The target is the phosphorylated carbohydrates phosphatase TM_1254 from Bacillota.

Target sequence: MREKLKKIQGVVFDMDGLMFDSERIVQHAWNVAGRQMGYGDLGYENMCHTIGFNVVRRQEYFLKKYGQNFPFEEFKERYREAYAAYVKEHGVPAKKGLHELLRVLKNRGIPMAIATSSSPAHARGNVEKEGIGDYFVGMITGDMVTEGKPSPEIYQKACELLAIEPSKALALEDSLHGIQAAHKAGMVTVMVPDLVQDSGLIDGILDGKAESLLEVAQWMEGES

Starting nanobody, numbered sequentially along the chain: QVQLVETGGGLVQPGGSLRLSCTASGFPVSAASMNWVRQAPGKGLEWLSGINFDGDKKYYVDSVKGRFTISRDNAKNTLYLQMNSLQPDDTAVYFCARGRSLSSPDVSDLHYWGQGTQVTVSS

Nothing here is measured: all structures and effects on binding are computed predictions.

## Variant 1: A32F

Is it correct to say that A32F, in CDR1, outperforms the starting design, our first reference?

Prediction: No, it falls far behind. Binder A32 only grazes target V137, G138 and L161, and with phenylalanine no reliable pose emerges. The site probably lacks room for a ring. The reference stands.

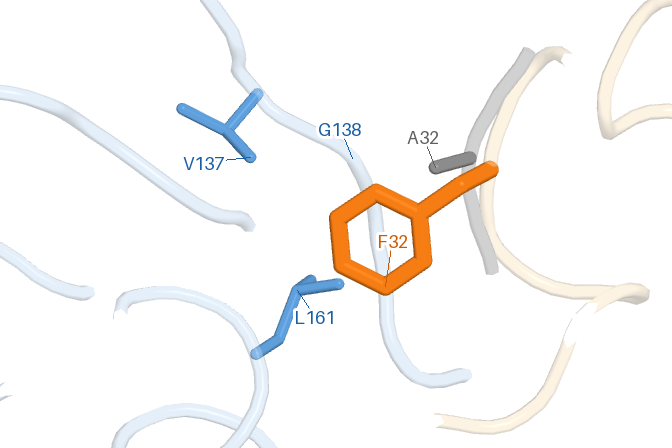
A32F laid onto the earlier pose, with the old side chain gray, the new one orange and target V137, G138 and L161 blue. Throughout, dashed lines are the polar contacts of just the one model drawn; only those that persist from model to model count as bonds in the text.

## Variant 2: D56N and L102Y

Does the nanobody bind better with D56N in CDR2 and L102Y in CDR3?

Prediction: No, about the same, so neither is kept. Neutral N56 loses the salt bridge to target R124. Y102 hydrogen-bonds to target D134 but gives up leucine's backbone bonds to G133 and F136. The pose shifts, thinning CDR1 packing, while new hydrogen bonds from binder S33 to target V137 may compensate.

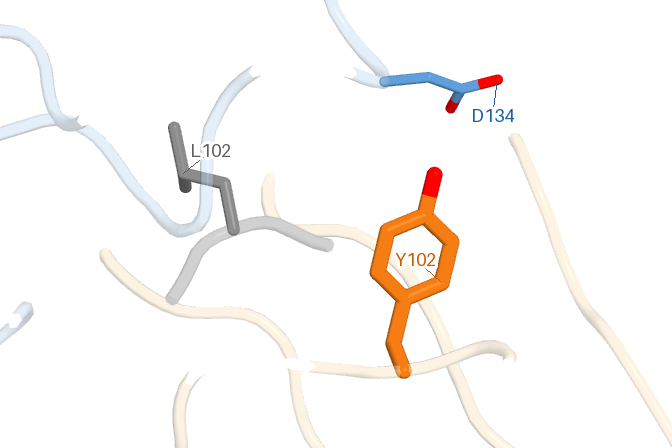
L102Y beside target D134, with the old binder laid onto the new pose.

## Variant 3: S103N and H111D

Is binding diminished by S103N and H111D, both in CDR3?

Prediction: No, it is enhanced, and this variant becomes the reference. N103 keeps serine's hydrogen bond to target D134 and adds packing against G133 and D134, while binder L102 gains target M139. D111 just brushes target V137, where histidine had no lasting contact. The larger amide may fit more snugly, but neither edit is tested alone.

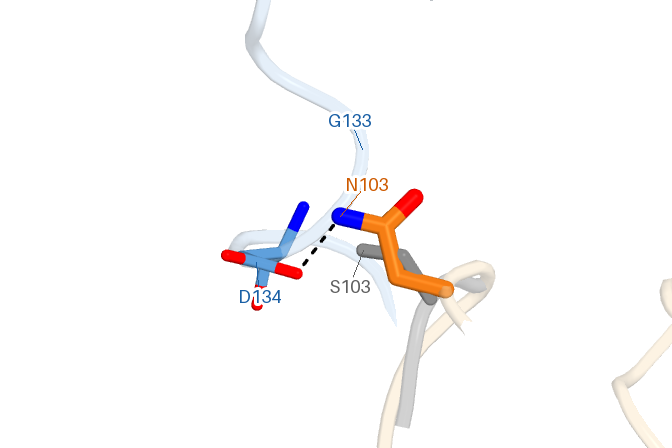
S103N with target G133 and D134.

## Variant 4: S101P and L102F

Plainly, does the CDR3 pair S101P and L102F help or harm binding?

Prediction: It harms binding greatly and is discarded. P101 loses serine's contact with target D134. F102 merely skims D134, forfeiting leucine's packing and its backbone bonds to target G133 and F136. The pose shifts, and binder F27 leaves target L161. Proline's rigidity, the ring's bulk or both may distort the loop.

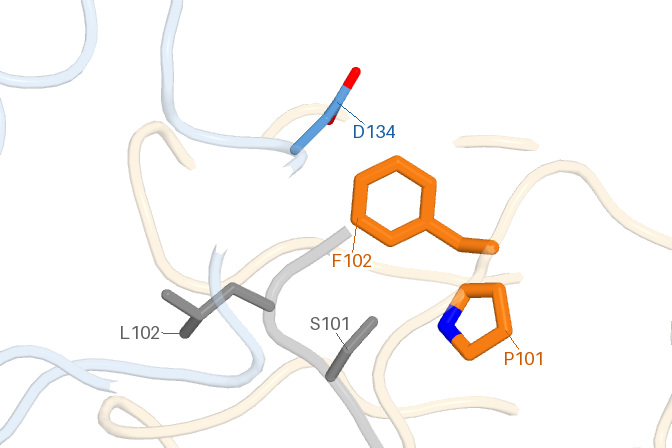
S101P and L102F near target D134, with the old binder laid onto the new pose.

## Variant 5: S30N

What is S30N, in CDR1, likely to do to binding?

Prediction: Likely nothing, and the reference stays. Asparagine rests against target M144, which serine hardly reaches, but a salt bridge between binder K57 and target E128 disappears. The gain and loss may cancel.

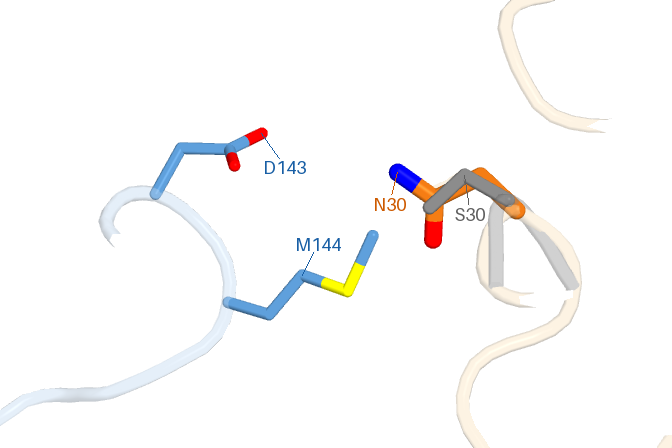
S30N with target D143 and M144.

## Variant 6: P28I and K58I

Would passing over P28I in CDR1 with K58I in CDR2 mean missing a better binder?

Prediction: No, it binds about the same and is set aside. I28 keeps proline's contact with target M144 and trades I140 for K157, while binder A31 loses M144. Position 58 makes no lasting target contact with either side chain.

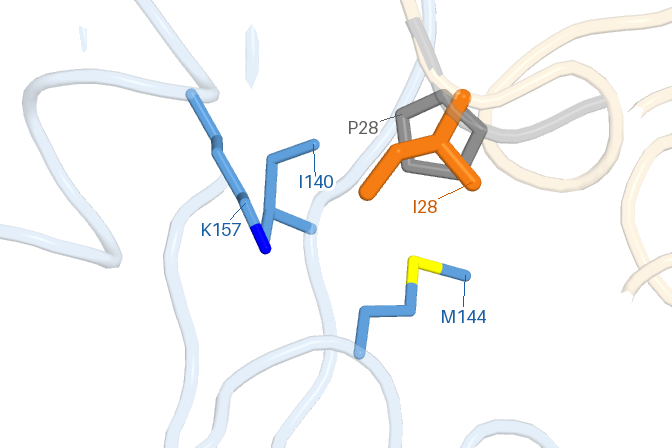
P28I with target I140, M144 and K157.

## Variant 7: R100T

Is it correct to say that R100T, in CDR3, outperforms the reference?

Prediction: No, it underperforms and is dropped. Arginine and threonine both only graze target F136 and V137, so the contacts do not explain the decline.

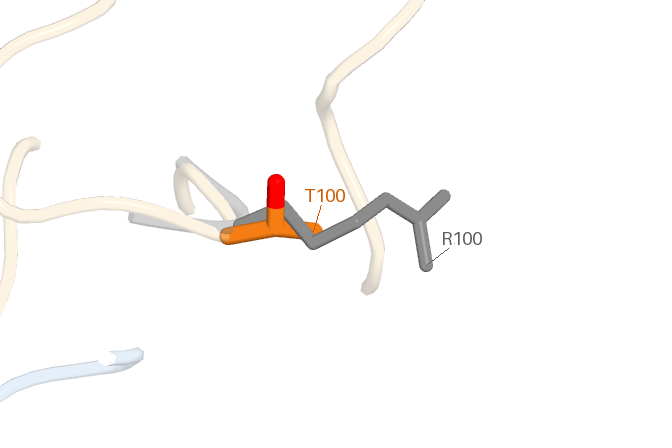
R100T, with no target residue close enough to draw.

## Variant 8: R100Y and N103E

Does the nanobody bind better with R100Y and N103E in CDR3?

Prediction: No, far worse, and the reference holds. There, R100 lies at the edge of target F136 and V137, and N103 hydrogen-bonds to target D134. The variant has no dependable pose. Glutamate may be repelled by D134, though the tyrosine could also contribute.

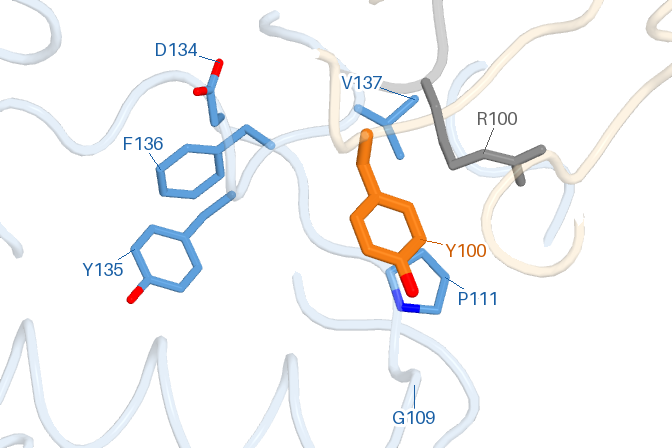
R100Y with target residues including D134, Y135, F136 and V137.

## Variant 9: G26L

Is binding diminished by G26L in CDR1?

Prediction: Yes, diminished, so glycine stays. Either residue makes only glancing contact with target E160 and L161, which leaves the result unexplained. The loop may need glycine's backbone freedom.

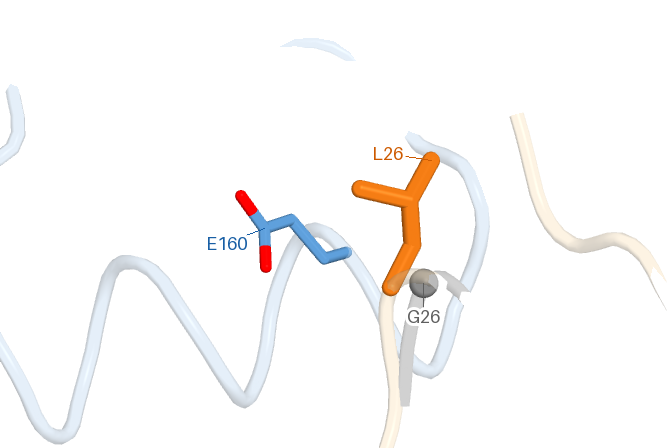
G26L with target E160.

## Variant 10: P28I and S30N

Does combining P28I and S30N in CDR1 help or harm binding?

Prediction: It helps, and the pair joins the reference. I28 leans on target K157 in place of proline's I140 and M144. N30, like serine, only skims M144, and binder A31 loses that contact. These changes do not explain the gain. Since neither edit brings an improvement in variant 5 or 6, they may shape the loop jointly.

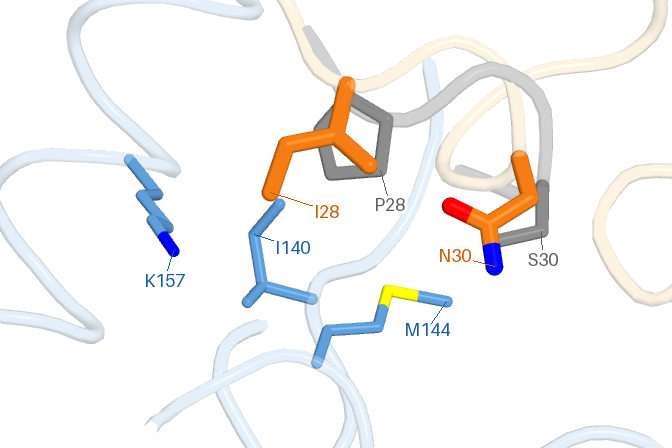
P28I and S30N with target I140, M144 and K157.

## Variant 11: D54W and S101L

What are D54W in CDR2 and S101L in CDR3 likely to do to binding?

Prediction: Likely diminish it sharply, so both are rejected. In the reference, D54 touches target P120 and forms a salt bridge with R124, while S101 sits against target D134. The variant finds no convincing pose. Lost charge pairing or crowding at either site could be responsible.

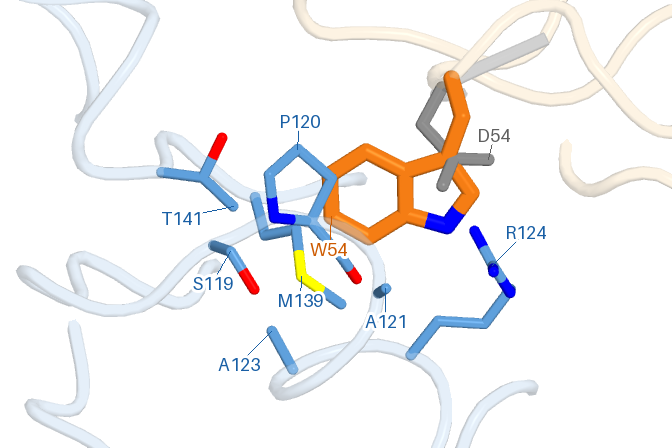
D54W laid onto the earlier pose, among target residues including P120, A121, R124 and M139.

## Variant 12: D54E and S101M

Would passing over D54E with S101M mean missing a better binder?

Prediction: No, binding declines steeply, and the reference is unchanged. No reliable pose remains, although glutamate keeps the charge that pairs D54 with target R124. Its extra length may spoil that geometry, or methionine may be too large for serine's place beside target D134.

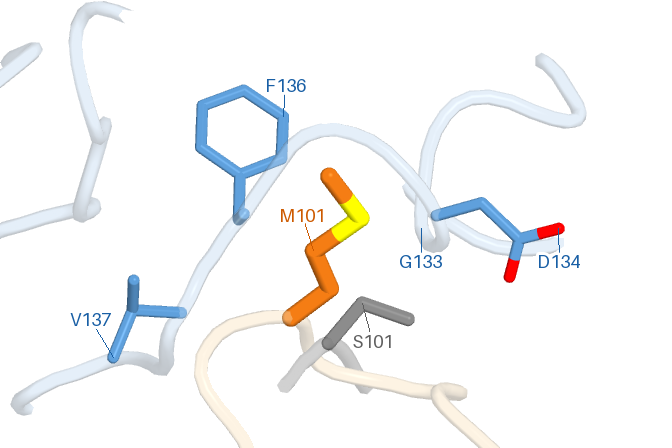
S101M with target G133, D134, F136 and V137.

## Variant 13: P105R

Is it correct to say that P105R, in CDR3, outperforms the reference?

Prediction: Yes, it does, and it becomes the new reference. Neither proline nor arginine holds a contact with the target, so the gain has no direct explanation. Removing proline may let the loop settle more favorably.

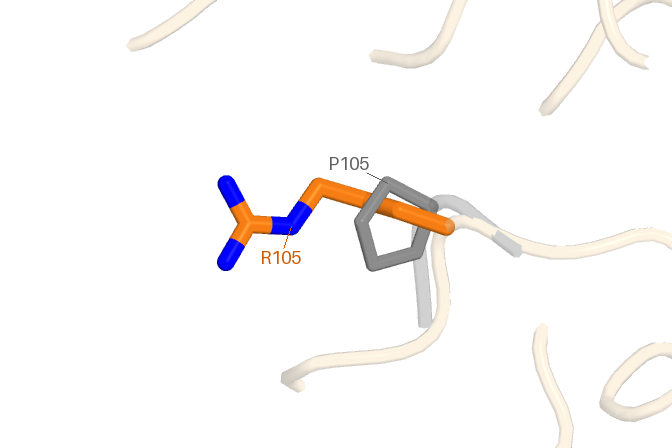
P105R, with no target residue near enough to show.

## Variant 14: D54L and N103S

Does the nanobody bind better with D54L in CDR2 and N103S in CDR3?

Prediction: No, worse, and neither is kept. L54 still lies against target P120 and R124 but cannot form the salt bridge. S103 retains the hydrogen bond to target D134 without asparagine's packing. Binder I28 and F53 also lose their packing with target M144, and D56 with R124. Either edit could account for the decline.

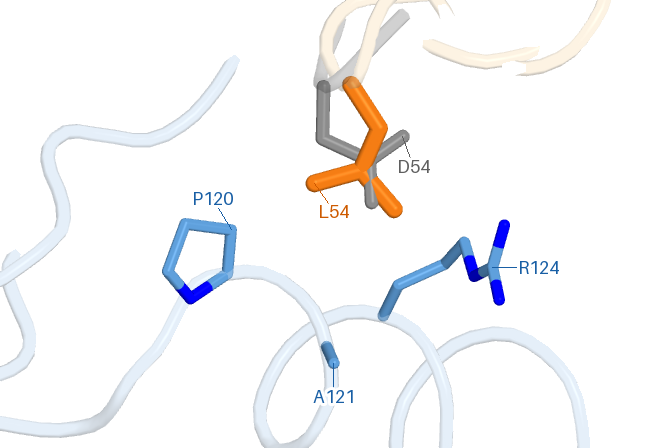
D54L with target P120, A121 and R124.

## What the predictions favor

The best design is variant 13, which carries P28I, S30N, S103N, P105R and H111D and is predicted to bind far better than the start.

Final sequence: QVQLVETGGGLVQPGGSLRLSCTASGFIVNAASMNWVRQAPGKGLEWLSGINFDGDKKYYVDSVKGRFTISRDNAKNTLYLQMNSLQPDDTAVYFCARGRSLNSRDVSDLDYWGQGTQVTVSS

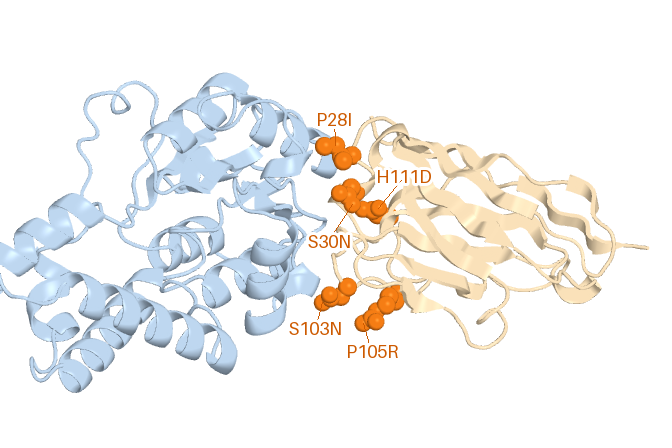
The final complex, with the target pale blue, the binder pale orange and side chains that differ from the start as orange spheres.

The modelled interface uses all three loops. In CDR1, nonpolar F27 and A31 meet target L161, I28 meets M144 and K157, and N30 also reaches M144. The backbone of A31 hydrogen-bonds to target M139. In CDR2, aromatic F53 covers target P120, R124, M139 and M144, while acidic D54 and D56 pair with R124. In CDR3, R98 bonds to the backbone of target L161, L102 makes backbone bonds to G133 and F136, and S101 and N103 sit against D134.

The predictions favor glycine at binder position 26, a small side chain at 32, arginine at 100 and 105, and I28 together with N30. From paired edits, and so less certainly, they favor aspartate at 54, serine at 101, leucine at 102 and a neutral amide at 103, the last gained alongside D111. Tyrosine at 102 is tolerated together with N56. They argue against a large ring at 32 and, with the same caution about pairs, against replacing D54 or S101 or placing an acid at 103 beside target D134.